# Binding Protein yippee-like 3 with a minibinder

The site on Protein yippee-like 3 mixes hydrophobic, polar and charged side chains, many of them on loops. A binder has to fit this uneven surface while compensating for the water it strips from polar groups on both sides. The starting design is a minibinder of 94 residues.

Target sequence: MVKQTKAKTFQAYLDSCHRRYSCVHCRAHLANHDDLISKSFQGSQGRAYLFNSVVNVGCGPAEERLLLTGLHAVADIYCENCHTTLGWKYEQAFELSQKYKEGKFIIELSHMIKDNGWD

Starting design: GRRRRLTRRERRLLLRVAALLLAERARGEPPPKVDAILLETRREPGESEEEILAMLRLVRRGLERMVRVFRRGLAKPAEEVRREFEEVIERVAQ

Structure prediction before any mutation:
Amino acid sequence: MVKQTKAKTFQAYLDSCHRRYSCVHCRAHLANHDDLISKSFQGSQGRAYLFNSVVNVGCGPAEERLLLTGLHAVADIYCENCHTTLGWKYEQAFELSQKYKEGKFIIELSHMIKDNGWD
Amino acid sequence: GRRRRLTRRERRLLLRVAALLLAERARGEPPPKVDAILLETRREPGESEEEILAMLRLVRRGLERMVRVFRRGLAKPAEEVRREFEEVIERVAQ
Repeated sequence: MVKQTKAKTFQAYLDSCHRRYSCVHCRAHLANHDDLISKSFQGSQGRAYLFNSVVNVGCGPAEERLLLTGLHAVADIYCENCHTTLGWKYEQAFELSQKYKEGKFIIELSHMIKDNGWD
Repeated sequence: GRRRRLTRRERRLLLRVAALLLAERARGEPPPKVDAILLETRREPGESEEEILAMLRLVRRGLERMVRVFRRGLAKPAEEVRREFEEVIERVAQ
């Protein structure tokens, strides 16, 4: 049986999500809490969360950046609804110890709100 | 023995690390892990890969020492912790 893969659509896939994060500016849904990998990241604007997957997020071009943990290819990410900058996606990590980040998304906490099921 | 001097770039990066740690301390948060710090820099014209890697190792060493200061200084006044970070920075290349 071939499993159908749904294309991303705005807002439709997080209605059943018990705990979710949304864009602080436009309230577009961004991430399911169940996809949170780590709360311990630090970006340029403060704390950031690492997610396994996100929705309603667009990516810019991947660029090589030299991070404290070595060379990475990262792409800035933005909200597809309001175009605010959100964080970055790790496209490639060149150090073997860092490859667990590949394909994962960082969203800075200042760009998110918690808007469902958090009590 | 002969002592290595910090470059201006190394000092700037170490000062950015110190500022991040002070901000986390002020928020009552634990110190971040090195894997989780996006301290972006880029290769300057004429810099060899070896020079870049040496710089990154030195900055990581400073970070690790400042995290130890952070953990031991939870009850200390912020100004004392800041001075201890500055001491780490001034000594990390020695």

None of these binders has been made or tested, so all structures and binding outcomes are predictions. Every substitution is in the binder, and each variant is built from the best design so far and compared with it.

## The binder's loops and second helix

Variant 1. Should L to S at position 38, with L to I at position 39, get priority when choosing binders to make?

Result: There is no particular reason, as predicted binding is about the same. These loop substitutions trade one leucine for a small polar residue and another for its isomer. Neither design can be placed reliably on the target, so contacts offer no explanation. The starting design stays.

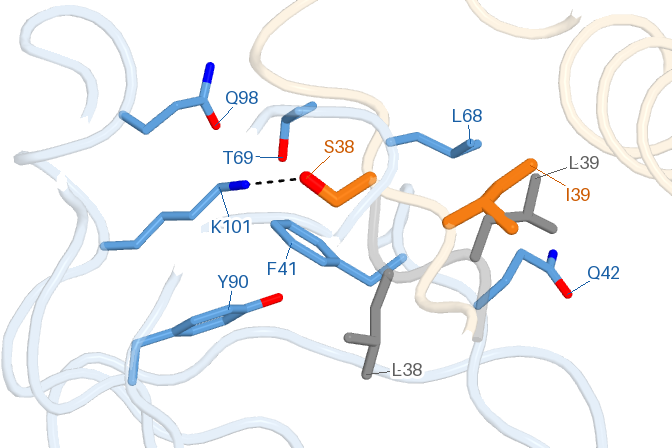
L to S at position 38 and L to I at position 39, with the old binder laid onto the new pose, old side chains in gray, new ones in orange, and target residues including F41, Q42 and L68 in blue. Dashes in these pictures mark polar contacts in a single prediction; the description keeps to bonds found in a majority of the models.

Variant 2. Is R to E at position 5 any cause for concern about binding?

Result: No, it seems to leave predicted binding alone. The charge of a loop residue is reversed, but the binder's placement remains uncertain, so little can be learned about this position. The substitution is not kept.

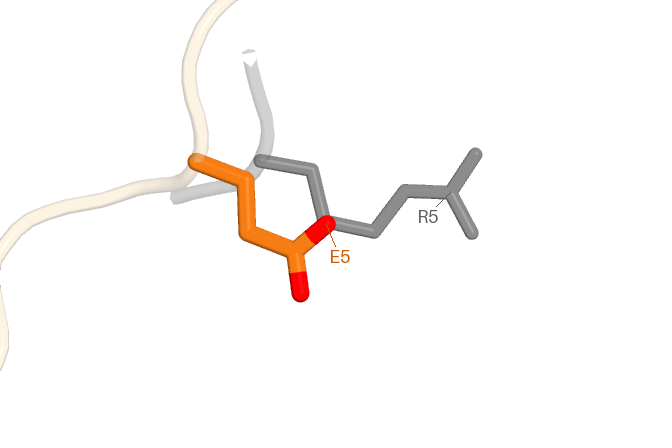
R to E at position 5, with no target residue near enough to be drawn.

Variant 3. With E to R at position 49, L to M at position 56 and L to F at position 63, does binding match, exceed or fall short of the starting design's?

Result: Predicted binding exceeds it, and all three substitutions in the second helix are carried forward. The complex now has a credible arrangement, in which binder M56 lies against target L66, L67 and L68. Binder R49 only grazes target L71, as binder F63 does target L68. Flexible methionine plausibly molds itself to the leucines, although this variant alone cannot assign the credit.

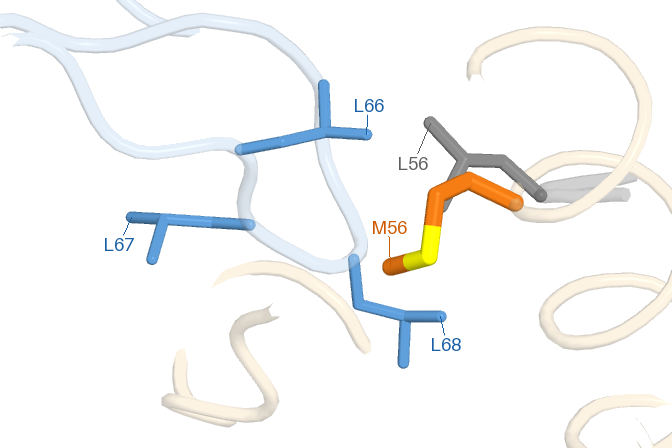
L to M at position 56, with target L66, L67 and L68.

## Target F41, Q42 and their surroundings

Variant 4. What does A to F at position 36 do to the interface?

Result: It is predicted to benefit binding, and it is kept. Alanine in this binder loop touches target F41 and forms a backbone hydrogen bond with target Q42. Phenylalanine preserves both and also reaches target S40, suggesting that the ring covers surface a methyl group leaves open.

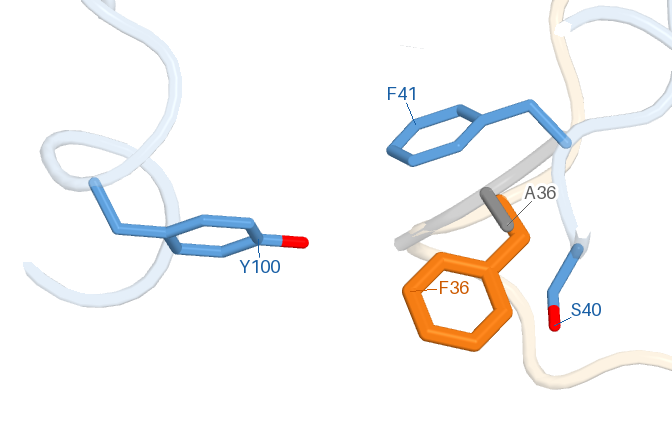
A to F at position 36, with target S40, F41 and Y100.

Variant 5. How does E to V at position 24 compare in affinity with the best design so far?

Result: It is predicted to outperform that design by a wide margin, and it is kept. The glutamate, in the first helix, has a hydrogen bond to target Q42 and a salt bridge with target R47. Valine gives up both but still rests against Q42, while binder R27 and E29 gain hydrogen bonds to that glutamine. A compact nonpolar residue may be cheaper to bury here and leave its neighbors better placed.

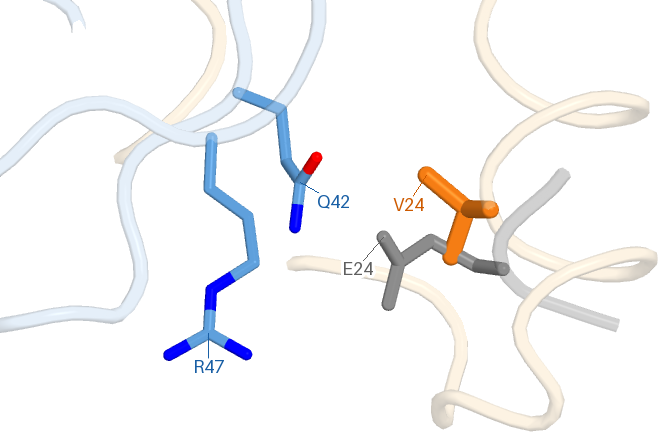
E to V at position 24, with target Q42 and R47.

Variant 6. Does combining D to S at position 35, R to W at position 42 and I to L at position 52 help or hurt?

Result: It hurts predicted binding badly and is dropped. Binder D35 hydrogen-bonds to target Q98 and Y100 and has a backbone hydrogen bond with K101, whereas serine only brushes them. Tryptophan at 42 still meets target R65 but loses arginine's salt bridge with target E63. Position 52 keeps its contact with target L66. The lost polar bonds are a likely cause, though their shares cannot be separated.

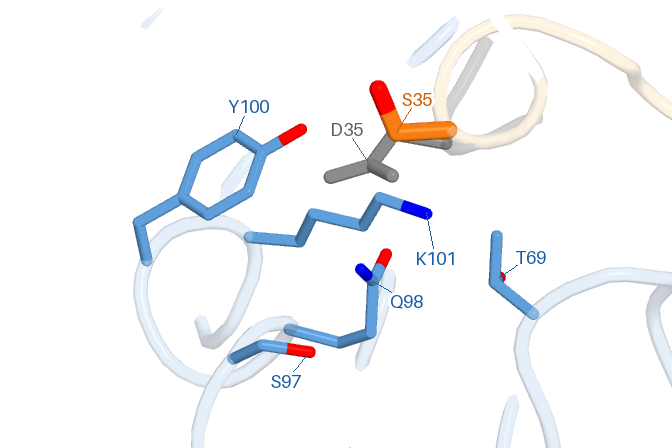
D to S at position 35, with target residues including Q98, Y100 and K101.

Variant 7. Does a binder with R to W at position 27 and L to Q at position 53 deserve priority?

Result: No, predicted binding falls steeply. Tryptophan loses arginine's hydrogen bond to target Q42 and hardly reaches target R47, while glutamine gives up leucine's hold on target L66. Binder E29 also loses its bond to Q42, and binder E40 leaves target R65 and L67. A new contact between binder R49 and target F94 apparently cannot offset losses on both helices.

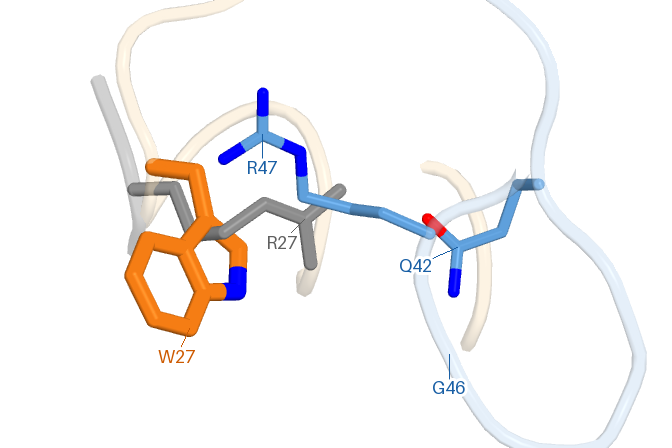
R to W at position 27, with target Q42, G46 and R47.

Variant 8. Is there reason to worry about L to V at position 38 with F to V at position 63?

Result: Yes, binding is predicted to worsen, so the pair is set aside. Binder L38 nestles among target F41, Q42, G43, W88 and I106, and the shorter valine no longer reaches I106. Position 63 still touches target L68. Binder L39 gains a backbone hydrogen bond with L68, but binder D35 loses its bonds to target Q98 and Y100. Poorer filling and a shifted loop may both contribute.

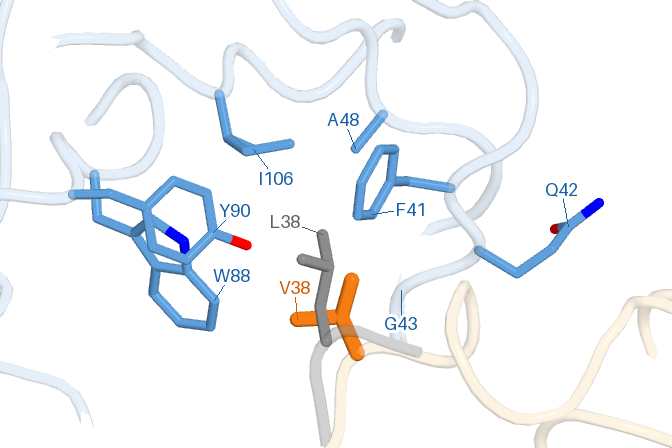
L to V at position 38, with target residues including F41, W88 and I106.

Variant 9. With L to Q at position 20, V to L at position 24 and T to V at position 41, does the binder match, exceed or fall short of the best design so far?

Result: It falls far short in predicted binding and is dropped. Beforehand, binder L20 and V24 lean on target Q42, and binder T41 pairs its backbone with that of target L66. The variant has no dependable placement. Disturbed packing around Q42 is one possibility, but no single substitution can be blamed.

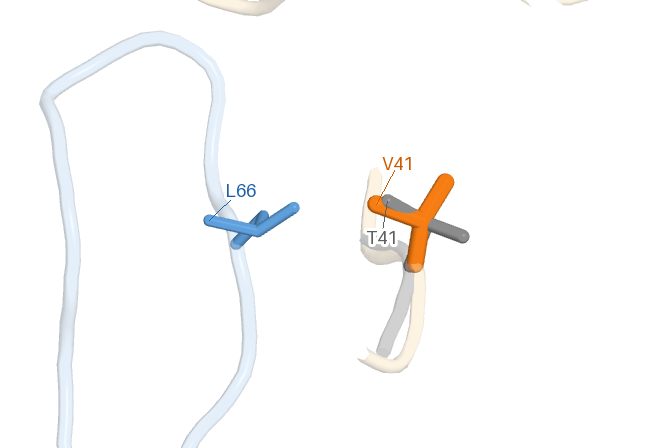
T to V at position 41, with target L66.

## The target segment from E63 to L71

Variant 10. How does the interface respond to M to V at position 56?

Result: Binding is expected to suffer greatly, so methionine stays. Valine touches target L66 and L68 but misses L67, and binder D35 loses its hydrogen bond to target Y100. A short side chain branched near the backbone probably cannot span this patch, and it also suits a helix less well.

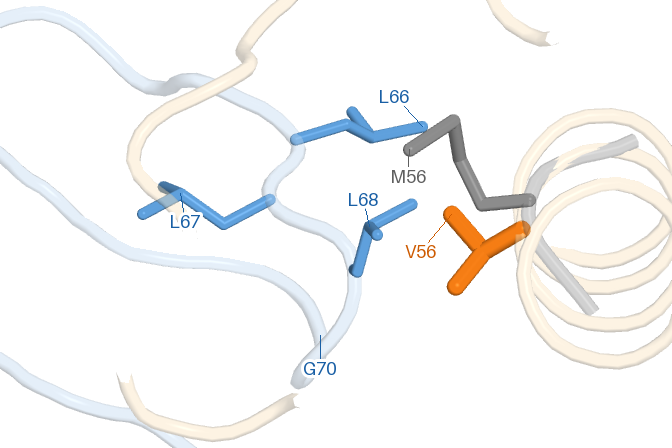
M to V at position 56, with target L66, L67, L68 and G70.

Variant 11. Where does M to L at position 56 leave affinity, relative to the best design so far?

Result: Predicted affinity falls short, and methionine again stays. Leucine only skims target L67, L68 and G70. Binder D35 loses its bond to target Y100, binder R49 its salt bridge with target E64, and binder F63 its contact with L68. Binder E29 gains contact with target R47, and binder E40 a salt bridge with target R65. Since leucine is similarly sized and hydrophobic, methionine's advantage probably lies in its unbranched reach.

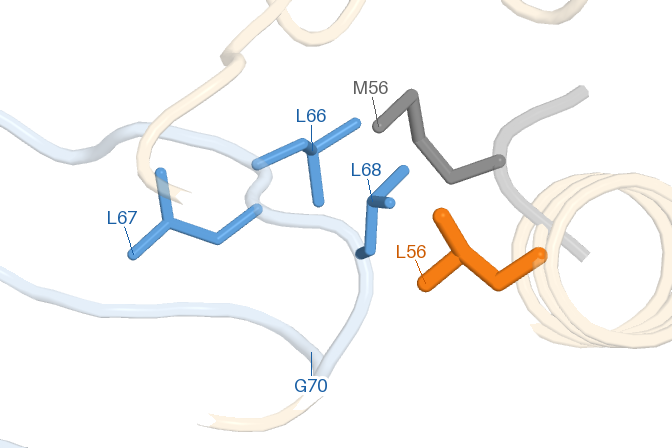
M to L at position 56, with target L66, L67, L68 and G70.

Variant 12. Do I to H at position 37, E to D at position 40 and T to M at position 41 together help or hurt?

Result: They hurt predicted binding severely, and none is kept. In the unchanged binder loop, I37 touches target L68, E40 lies along target R65, L67 and W88, and T41 bonds to the backbone of target L66. The variant cannot be positioned with confidence, so the contacts do not show whether added polarity, shorter reach or extra bulk is responsible.

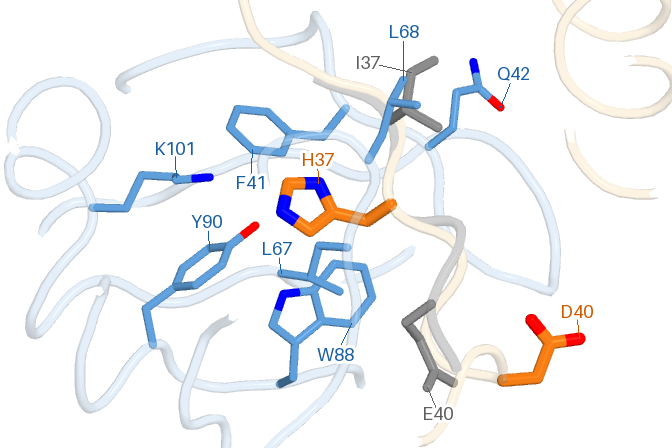
I to H at position 37 and E to D at position 40, with target residues including L67, L68 and W88.

Variant 13. Should F to V at position 36, R to L at position 49 and F to I at position 63 be prioritized as a set?

Result: No, computed binding drops sharply. Leucine at 49 loses arginine's salt bridge with target E64 and its contact with target L71. Positions 36 and 63 keep their partners, though with smaller side chains. Binder D35 loses its bonds to target Q98 and Y100, while binder E40 gains a salt bridge with target R65. Lost charge pairing and lost aromatic surface could both matter.

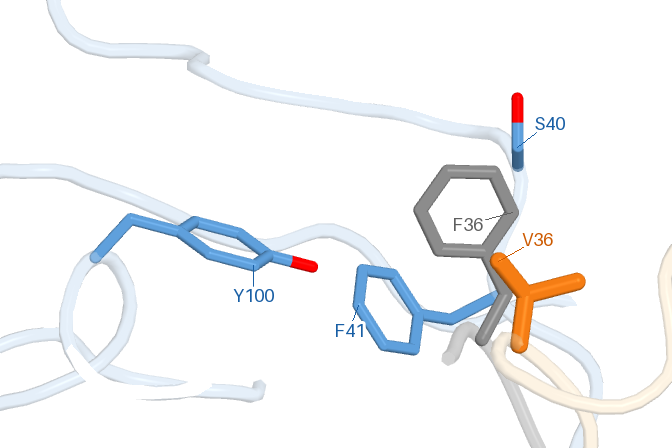
F to V at position 36, with target S40, F41 and Y100.

Variant 14. Should R to E at position 42 raise any concern?

Result: Yes, binding is predicted to become far worse, so arginine stays. Binder R42 forms a salt bridge with target E63 and rests against target R65 despite their like charges. With glutamate, no reliable complex emerges. Repulsion from E63 plausibly outweighs any attraction to R65.

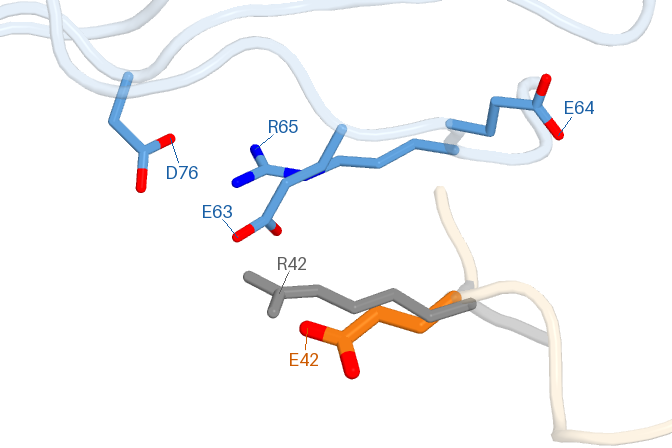
R to E at position 42, with target E63, E64, R65 and D76.

Variant 15. What happens to the interface with D to L at position 35, V to F at position 59 and R to Y at position 60?

Result: Modelled binding suffers heavily, and the set is dropped. Leucine cannot reproduce aspartate's side-chain hydrogen bonds to target Q98 and Y100. Binder V59 and R60 already touch target L68, so rings there might crowd it. Both explanations are tentative because the variant's placement is uncertain.

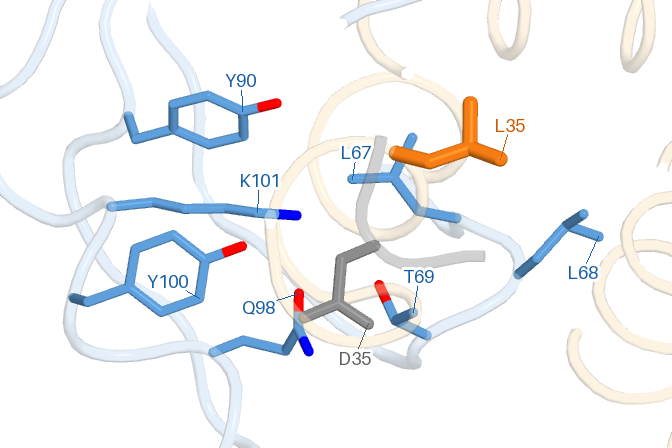
D to L at position 35, with the variant laid onto the earlier design's pose and target residues including Q98, Y100 and K101.

## The binder loop facing target F41 and Y100

Variant 16. How does F to W at position 36, with I to A at position 52, compare in affinity with the best design so far?

Result: It is predicted to outperform that design, and both substitutions are carried forward. Tryptophan keeps the contacts with target S40 and F41 and the backbone bond with Q42, while alanine still touches target L66. The unchanged partners do not explain the gain. A broader ring or alanine's preference for helices might contribute, but neither is tested alone.

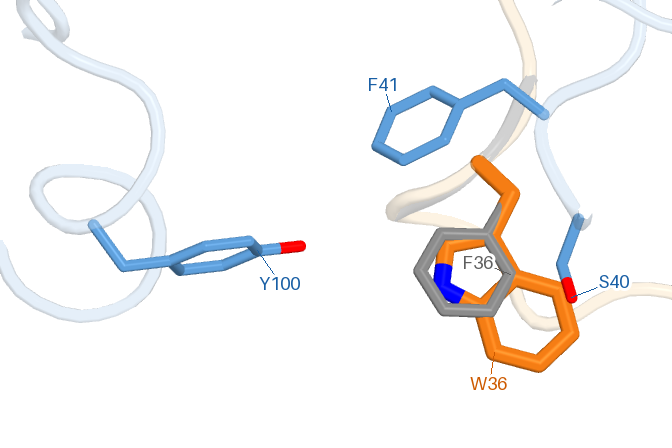
F to W at position 36, with target S40, F41 and Y100.

Variant 17. Does D to H at position 35 help or hurt?

Result: Neither, as predicted binding is about the same, and aspartate stays. Histidine keeps the hydrogen bond to target Y100 and the backbone bond with K101 but loses the bond to Q98. Binder I37 gains contact with target Q42. A negative charge therefore seems dispensable here.

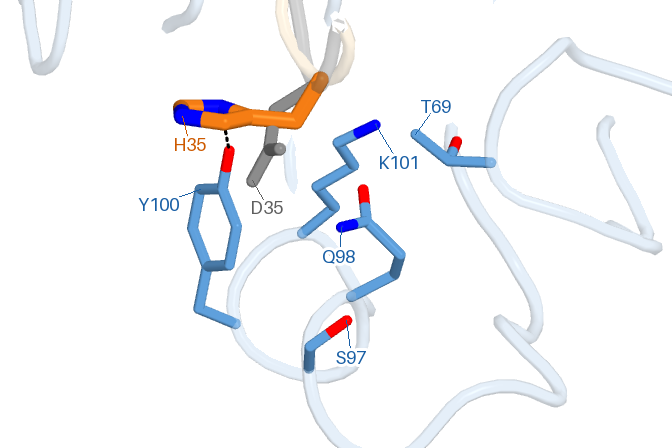
D to H at position 35, with target residues including Q98, Y100 and K101.

Variant 18. With W to A at position 36, L to F at position 38 and T to V at position 41, does the binder match, exceed or fall short of the best design so far?

Result: It falls short in predicted binding and is not kept. Alanine loses contact with target S40. Phenylalanine at 38 keeps target W88 but trades packing against F41, Q42, G43 and I106 for L67 and V74, while binder E40 leaves L67. Valine at 41 preserves threonine's contacts with target L66. All three positions keep their backbone bonds, which points to side-chain fit as the likely cause.

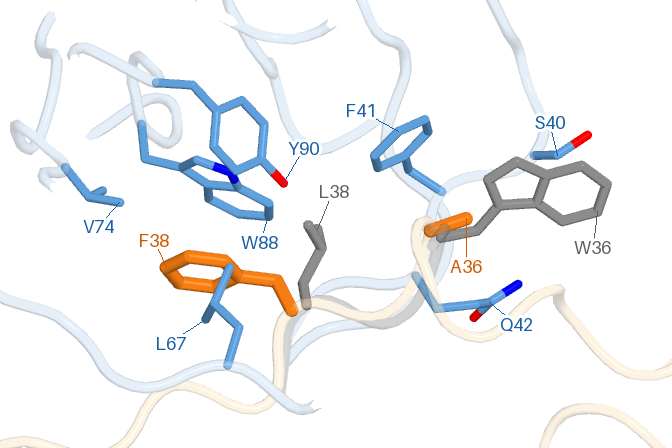
L to F at position 38 and W to A at position 36, with target residues including S40, F41, L67, V74 and W88.

## The whole interface

The best design overall is variant 16, which has a confidently modelled interface and far better predicted binding than the start. It carries E to V at position 24, A to W at position 36, E to R at position 49, I to A at position 52, L to M at position 56 and L to F at position 63.

Final design: GRRRRLTRRERRLLLRVAALLLAVRARGEPPPKVDWILLETRREPGESREEALAMMRLVRRGFERMVRVFRRGLAKPAEEVRREFEEVIERVAQ

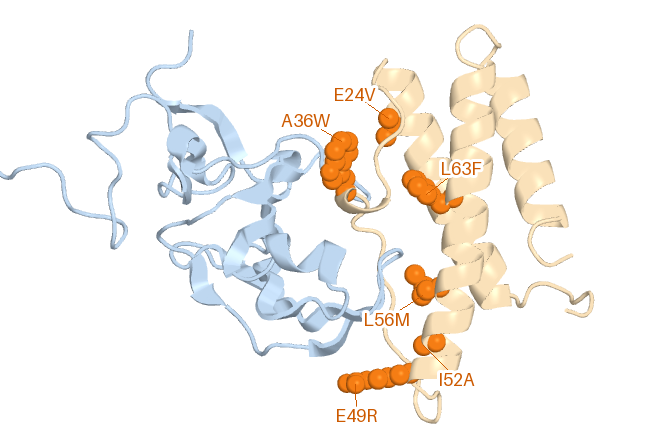
The final complex, with the target in pale blue, the binder in pale orange and the side chains that differ from the start as orange spheres.

The predictions favor a binder loop that pairs its backbone with target Q42 through positions 36 and 38, and with target L66 through position 41. Along that loop they favor an aromatic residue at 36 and arginine at 42, facing target E63. Leucine at 38 and a side chain at 35 that can hydrogen-bond to target Y100 also appear useful, though that evidence comes mostly from combined substitutions.

On the helices, they favor compact, nonpolar valine at 24, beside target Q42, and flexible methionine at 56, across target L66, L67 and L68. Binder R27, R49, L53 and F63 add contacts whose individual worth is untested. The clearest things to avoid, as predicted, are glutamate at 24 or 42, alanine at 36, and branched valine or leucine at 56.